Engineer: What surface does this nanobody cover on its target, a MerR family transcriptional regulator from Aeromicrobium?

The target: MADPHEAAEAEPTPGEGLTWGVSAAADQLGVATSTLRTWDRRYDVGPAFRTTGGHRRYSAADIDRVRRMADLIDAGATPESAARVVLDAVPPVE

The starting binder: QVQLVESGGGLVQPGGSLRLSCAASGFTFISYIMGWFRQDPGKEREFVAALDVASGGAAYADSVKGRFTISRDNAKNTLYLQMNNPKPEDTAVYYCARLGIRKGKLSSRDYFYWGQGTQVTVSS

Here is the predicted structure of the unmutated complex.
Amino acid sequence: MADPHEAAEAEPTPGEGLTWGVSAAADQLGVATSTLRTWDRRYDVGPAFRTTGGHRRYSAADIDRVRRMADLIDAGATPESAARVVLDAVPPVE
Amino acid sequence: QVQLVESGGGLVQPGGSLRLSCAASGFTFISYIMGWFRQDPGKEREFVAALDVASGGAAYADSVKGRFTISRDNAKNTLYLQMNNPKPEDTAVYYCARLGIRKGKLSSRDYFYWGQGTQVTVSS
């Protein structure tokens, strides 16, 4: 039985730039690793890529998005509201 | 240099309306998340609303949802807060803020910039 991961979850190529695992990303952001995993799982704010072994890989853009979420929460937004803003959740007009 | 200048504050009666403006300069307006915050004396600053200037995506505190609307005019580099049906508990100093977004670099001073605030007083 073939695993469809080959088409949907290709590993990053050497030209994708630097990426960081969850521990390194957490250190850069000054948050706990459990917080990053919770934001990814519960609010869909996390990296687009995982290794073939399933480990999260944060790009620079991913870290910037997570940092924007953290900044909004520090300012007083709920995590749900902060996630909506950083994911560009725009209600459609008609 | 980054400047945020709030205006439009003042006295308003319950059930009325008031529109706050925030003229922004010194940065690329469309590149940032911006927001409105408010503070009573002796209390912590409270989140009111935020907007991704590029996409128009907005979030609101539960206490103002349905009554306040955050918007912007990208041609004028101006952020707005439309305050409809204000209540006495909305009385506060309102601050415009540019929230921090890092594009792959470290910066301590570029994350949050605050204006000097504008007073809104809702009479009872």
């Amino acid at each position: 039985m073939a695993d469809p991961h080959e088409a949907a979850e290709a590993e990053p190529t050497p030209g994708e730039g630097l990426t960081w695992g969850v521990s390194a990303a957490a250190d850069q952001l000054g948050v706990a690793t459990s917080t990053l995993r919770t934001w990814d799982r519960r609010y869909d704010v996390g990296p687009a890529f995982r290794t073939t072994g399933g480990h999260r890989r944060y790009s620079a853009a991913d870290i910037d998005r997570v940092r924007r979420m953290a900044d909004l929460i520090d300012a007083g937004a709920t995590p749900e509201s902060a996630a909506r803003v950083v994911l560009d959740a725009v209600p459609p007009v008609e | 240099q980054v400047q945020l200048v709030e205006s439009g504050g003042g006295l308003v009666q319950p059930g009325g309306s008031l529109r706050l403006s925030c003229a922004a300069s010194g940065f690329t307006f469309i590149s940032y998340i911006m927001g409105w915050f408010r503070q009573d004396p002796g209390k912590e600053r409270e989140f009111v609303a935020a907007l991704d200037v590029a996409s128009g995506g907005a979030a609101y505190a539960d206490s103002v949802k349905g009554r306040f609307t955050i918007s912007r005019d990208n041609a004028k580099n101006t952020l707005y807060l439309q305050m409809n049906n204000p209540k006495p508990e909305d009385t506060a100093v309102y601050y415009c803020a540019r929230l921090g977004i890092r594009k792959g670099k470290l910066s301590s001073r570029d994350y949050f910039y605050w204006g000097q605030g504008t007073q809104v007083t809702v009479s009872s």

Analyst: Mostly helices and their connecting loop. Binder Ile33 rests on target Arg68, Leu72 and Val85, framework residues cover target Ala75 to Ala77, and CDR3 lies along target Arg67 to Ala75. Numbering is sequential along each chain. Every structure and outcome here is computed, not measured.

Engineer: Tell me whether Phe112Tyr, in CDR3, affects binding.

Analyst: It seems to: predicted binding improves, and this mutant becomes the reference. Phenylalanine lies against target Asp71 and Ala75, while tyrosine only grazes them. The benefit may be indirect, since binder Arg102 gains a salt bridge to target Asp74 and a hydrogen bond to the Leu29 backbone.

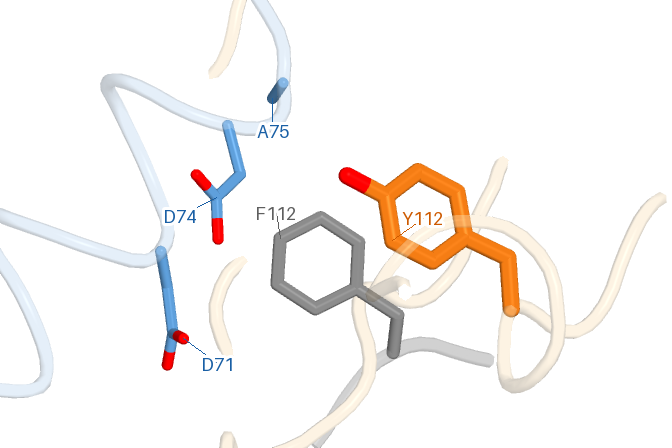
Phe112Tyr near target Asp71, Asp74 and Ala75, with the old side chain gray, the new orange and target residues blue. Throughout, dashed lines are the polar contacts of just the one model drawn; the description keeps to bonds found in a majority of the models.

Engineer: Identify the impact of Gly57His, in CDR2.

Analyst: Predicted binding strength drops sharply. Glycine just brushes target Val85, and with histidine no reliable pose emerges. There may be little room for a side chain.

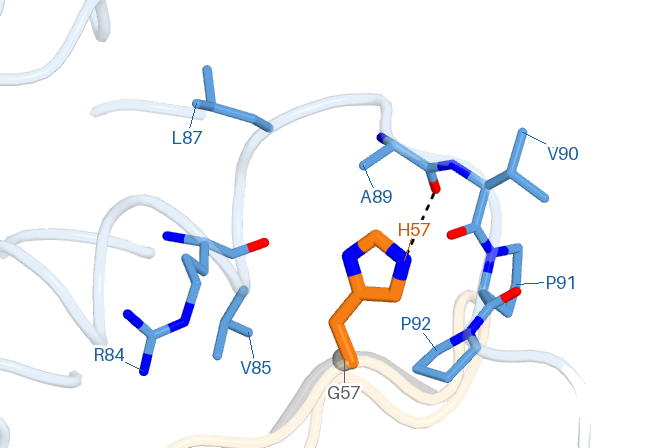
Gly57His with target Arg84, Val85 and nearby residues.

Engineer: What does Ile30Ser + Tyr111Asn do to affinity?

Analyst: Raises it, by prediction, so both replacements enter the reference. Neither position, in CDR1 and CDR3 respectively, touches the target steadily before or after, and binder Lys105 loses its packing on target Gly30. The contacts don't explain the gain.

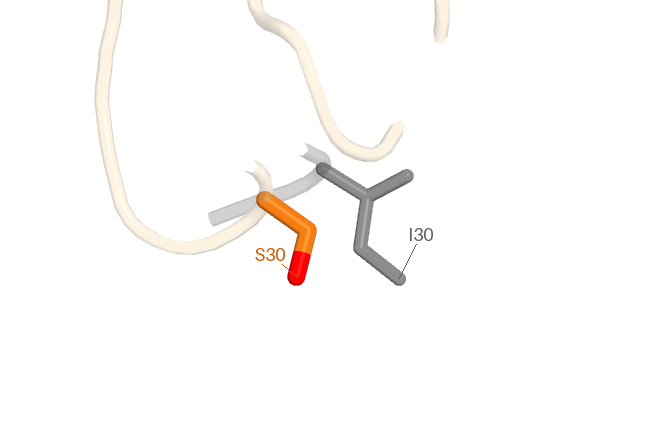
Ile30Ser, with no target residue close enough to draw.

Engineer: With Gly100Asp + Arg102Asn in CDR3, would the binder hold on more firmly?

Analyst: No, far less firmly in the model. Asn102 meets target Arg67 and keeps a backbone bond to Asp71, but lacks arginine's salt bridge to Asp74 and hydrogen bonds to the Leu29 and Gly30 backbone. Binder position 100 loses its light touch on target Asp71, perhaps through charge repulsion. Either replacement could be responsible.

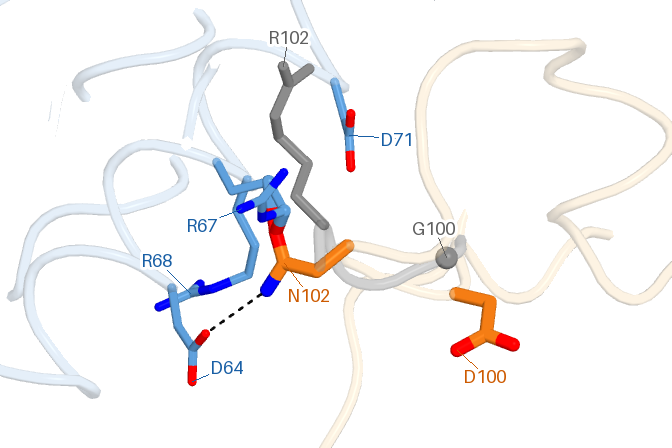
Gly100Asp + Arg102Asn near target Arg67 and Asp71, with the old binder overlaid on the new pose.

Engineer: Does the Ile101Met mutant, also in CDR3, hold on more tightly?

Analyst: Seemingly not; its predicted grip loosens. Isoleucine sits against target Arg67, whereas methionine only skims Arg68. The pose shifts, and binder Ile33 and Phe37 lose packing. The branched side chain may help seat the loop.

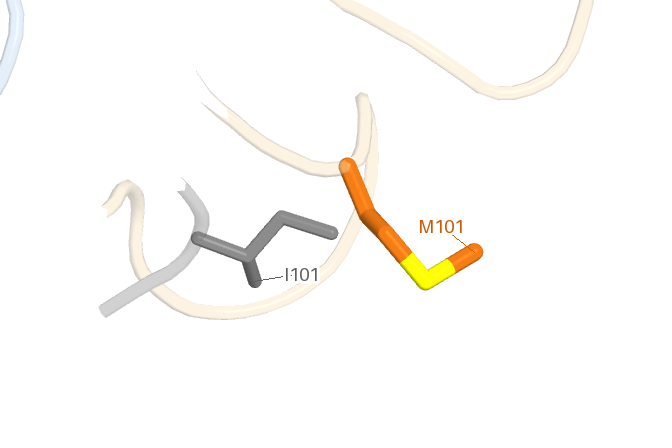
Ile101Met, with the old binder overlaid on the new pose and no target residue within drawing range.

Engineer: Does Leu99Met + Arg102His, in the same loop, lose affinity?

Analyst: Yes, affinity is predicted to fall. Met99 loosens leucine's contact with target Ala75, and His102 trades arginine's polar network for contact with target Val90. The binder shifts, again costing Ile33 and Phe37 their packing.

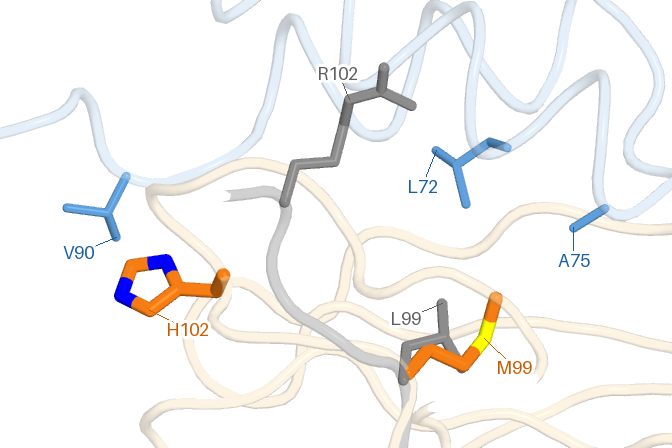
Leu99Met + Arg102His with target Leu72, Ala75 and Val90, the old binder overlaid on the new pose.

Engineer: Tell me whether Ser55Tyr + Ser107Gln affects binding.

Analyst: It doesn't appear to in the predictions, so the reference stands. In CDR2, serine meets target Ala89, and tyrosine adds Arg68 and Val90 through Pro92. In CDR3, either residue at 107 just grazes target Asp74. The broader contact brings no evident gain.

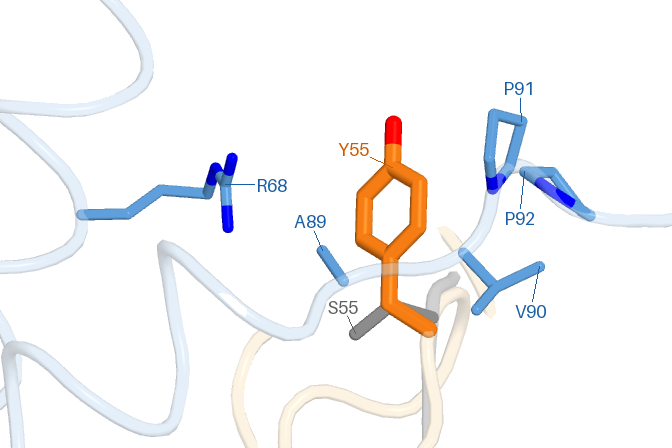
Ser55Tyr with target Arg68 and Ala89 through Pro92.

Engineer: What is the impact of Lys105Arg + Ser107Leu, in CDR3?

Analyst: Computed binding strength decreases. Arg105 loses lysine's faint contact with target Gly30, while Leu107 stays marginal to target Asp74. Binder Arg102 loses its backbone bond to target Asp71, suggesting a disturbed loop.

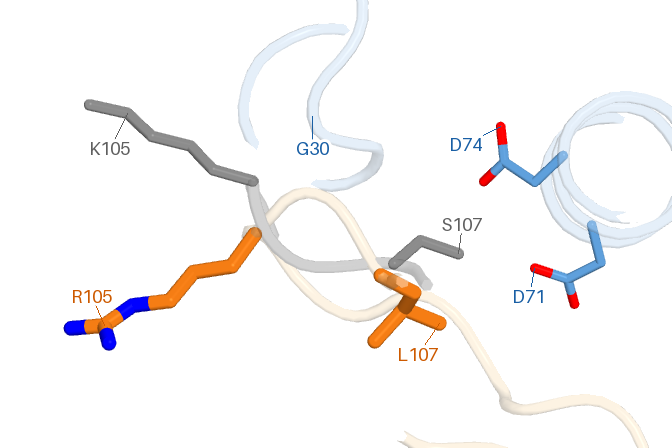
Lys105Arg + Ser107Leu near target Gly30, Asp71 and Asp74.

Engineer: What does Leu99Lys do to affinity?

Analyst: Greatly reduces it, as modelled. Lysine leaves target Ala75 for Asp71 and a salt bridge with Asp74. Meanwhile, binder Ile101 loses target Arg67, and binder Arg102 its bond to target Gly30. A new charge pair apparently cannot replace leucine's nonpolar fit.

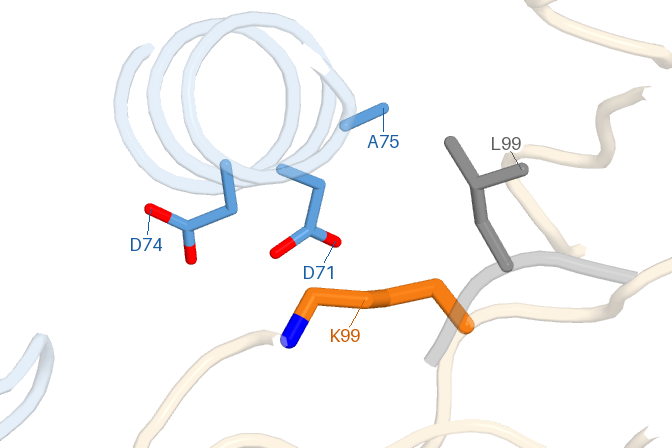
Leu99Lys with target Asp71, Asp74 and Ala75.

Engineer: Would Arg109Glu, in CDR3, give a firmer hold?

Analyst: No, a much weaker one is predicted. Arginine hydrogen-bonds to the backbone of target Ala75, and glutamate makes no lasting contact. It cannot donate that bond, and nearby target Asp74 may repel it.

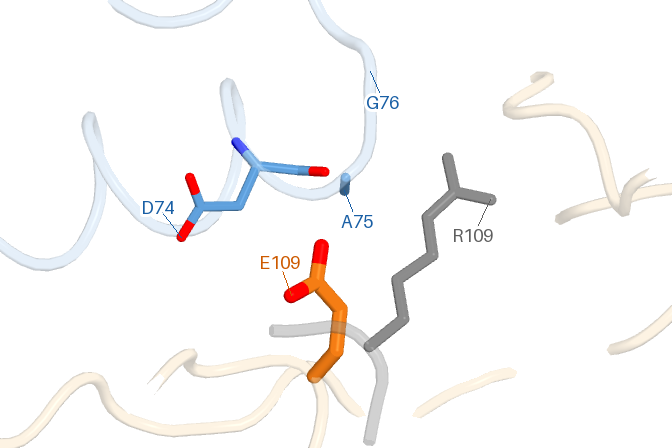
Arg109Glu beside target Asp74, Ala75 and Gly76.

Engineer: Does the Gly57Asp + Leu99Gln mutant bind more tightly?

Analyst: Seemingly not; its modelled grip loosens greatly. Asp57 meets target Arg84 instead of Val85, and Gln99 leaves target Ala75 to hydrogen-bond with Asp71 and the Arg68 backbone. The pose moves, breaking the salt bridge between binder Asp52 and target Arg68. The new polar bonds apparently don't compensate.

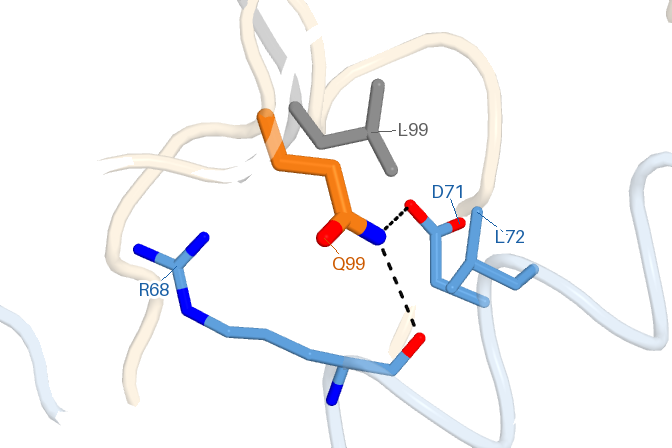
Leu99Gln with target Arg68, Asp71 and Leu72, the old binder overlaid on the new pose.

Engineer: Does Thr28Ile + Asp52Leu lose affinity?

Analyst: No, it gains predicted affinity and becomes the reference. In CDR2, Leu52 exchanges aspartate's salt bridge with target Arg68 for packing against Arg68, Leu72 and Val85. Binder position 28, in CDR1, has no steady contact either way. Covering that largely nonpolar patch is a plausible cause, though neither replacement is assessed alone.

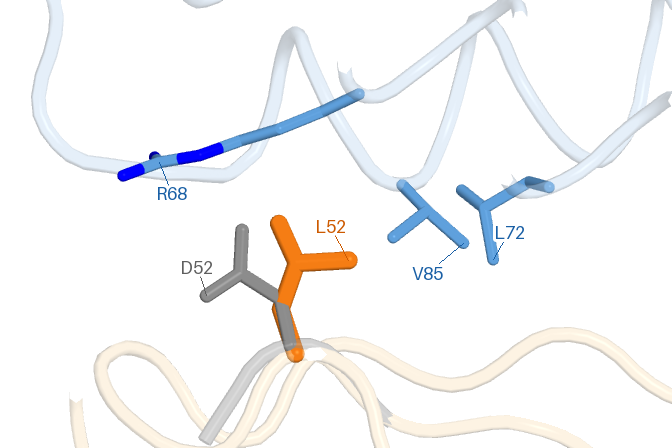
Asp52Leu with target Arg68, Leu72 and Val85.

Engineer: Tell me whether Leu52Met + Arg109Ile affects binding.

Analyst: It seems to: predicted binding weakens drastically, with no dependable pose. The mutant gives up both the leucine on that patch and the arginine bonded to target Ala75, and their effects can't be separated.

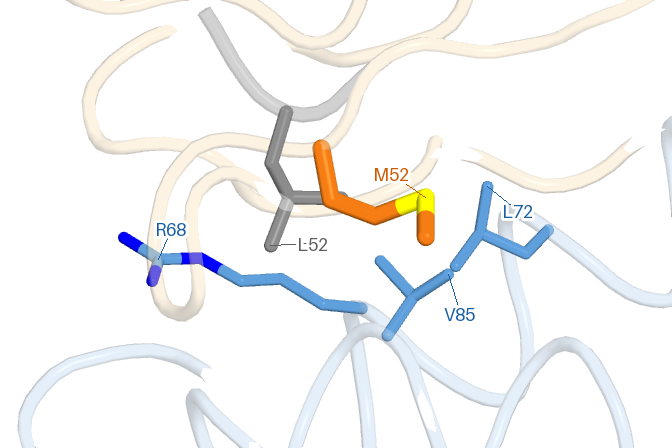
Leu52Met near target Arg68, Leu72 and Val85, with the mutant overlaid on the earlier design's pose.

Engineer: Identify the impact of Ser55Leu + Leu99Phe.

Analyst: Expected binding strength decreases. Leu55 adds target Arg68 to Ala89, and Phe99 adds target Asp71 to Ala75. However, binder Ile33 and Leu52 lose target Leu72, and binder Ile101 loses target Arg67. The extra bulk may wedge the surfaces apart.

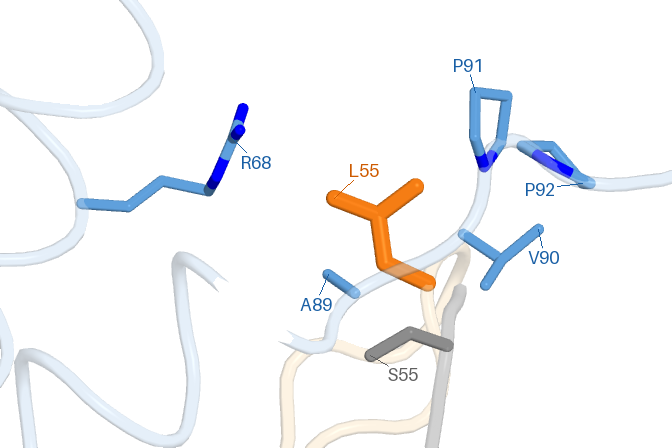
Ser55Leu with target Arg68 and Ala89 through Pro92.

Engineer: What does Ile101Phe + Gly104Arg, in CDR3, do to affinity?

Analyst: Leaves predicted affinity about the same, so neither is kept. Phe101 contacts target Arg67 more lightly than isoleucine. Arg104 adds contact with target His5 and keeps glycine's bond to target Gln28, which runs backbone to backbone and needs no particular side chain.

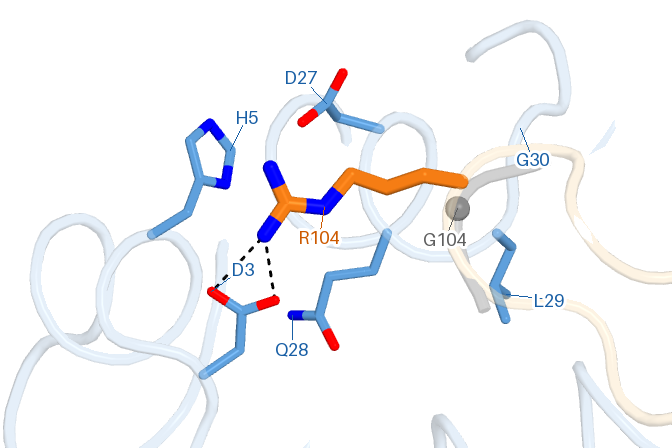
Gly104Arg with target His5, Gln28 and their neighbors.

Engineer: Would Gly100Tyr + Lys103Arg, in that loop, hold on more firmly?

Analyst: No, less firmly by prediction. Old and new residues alike only brush the target, 100 at Asp71 and 103 at Gln28. Binder Arg102 loses its bond to the target Gly30 backbone, perhaps because the loop shifts.

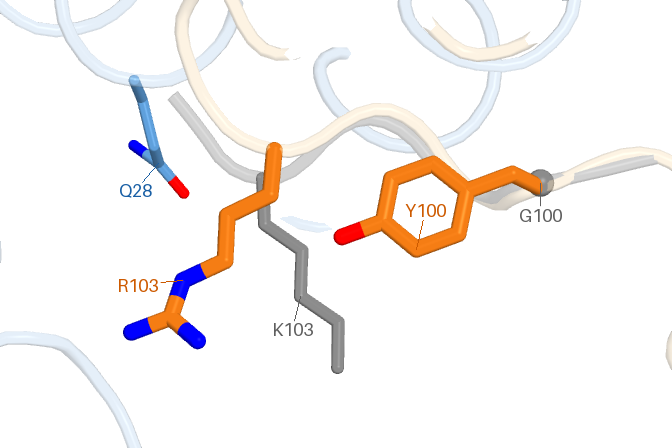
Gly100Tyr + Lys103Arg with target Gln28.

Engineer: Which design is best overall?

Analyst: The one carrying Thr28Ile + Ile30Ser + Asp52Leu + Tyr111Asn + Phe112Tyr. It is predicted to bind far better than the start, with a confidently modelled interface.

Its sequence: QVQLVESGGGLVQPGGSLRLSCAASGFIFSSYIMGWFRQDPGKEREFVAALLVASGGAAYADSVKGRFTISRDNAKNTLYLQMNNPKPEDTAVYYCARLGIRKGKLSSRDNYYWGQGTQVTVSS

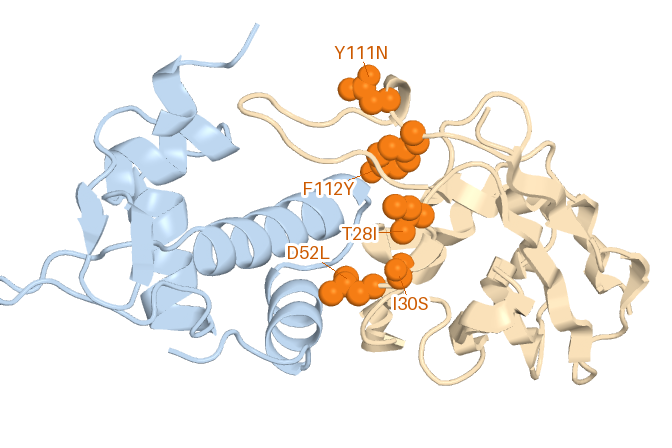
The final complex, target pale blue and binder pale orange, with side chains that differ from the start as orange spheres.

Engineer: What does this target want from a binder?

Analyst: The predictions favor branched nonpolar side chains: binder Ile33 and Leu52 over the target's Arg68, Leu72 and Val85 patch, Leu99 on Ala75, and Ile101 on Arg67. Framework Phe37 and Phe47 cover target Ala75 to Ala77. Long hydrogen-bond donors suit the polar sites, with binder Arg102 reaching target Asp74 and the Leu29 and Gly30 backbone, and binder Arg109 the Ala75 backbone. Tyrosine is preferred to phenylalanine at binder position 112.

They disfavor losing either arginine, replacing Leu99, or adding side chains at binder Gly57 and Gly100, though much of that evidence comes from paired replacements. Extra contacts and salt bridges tend not to pay when they unseat the existing packing.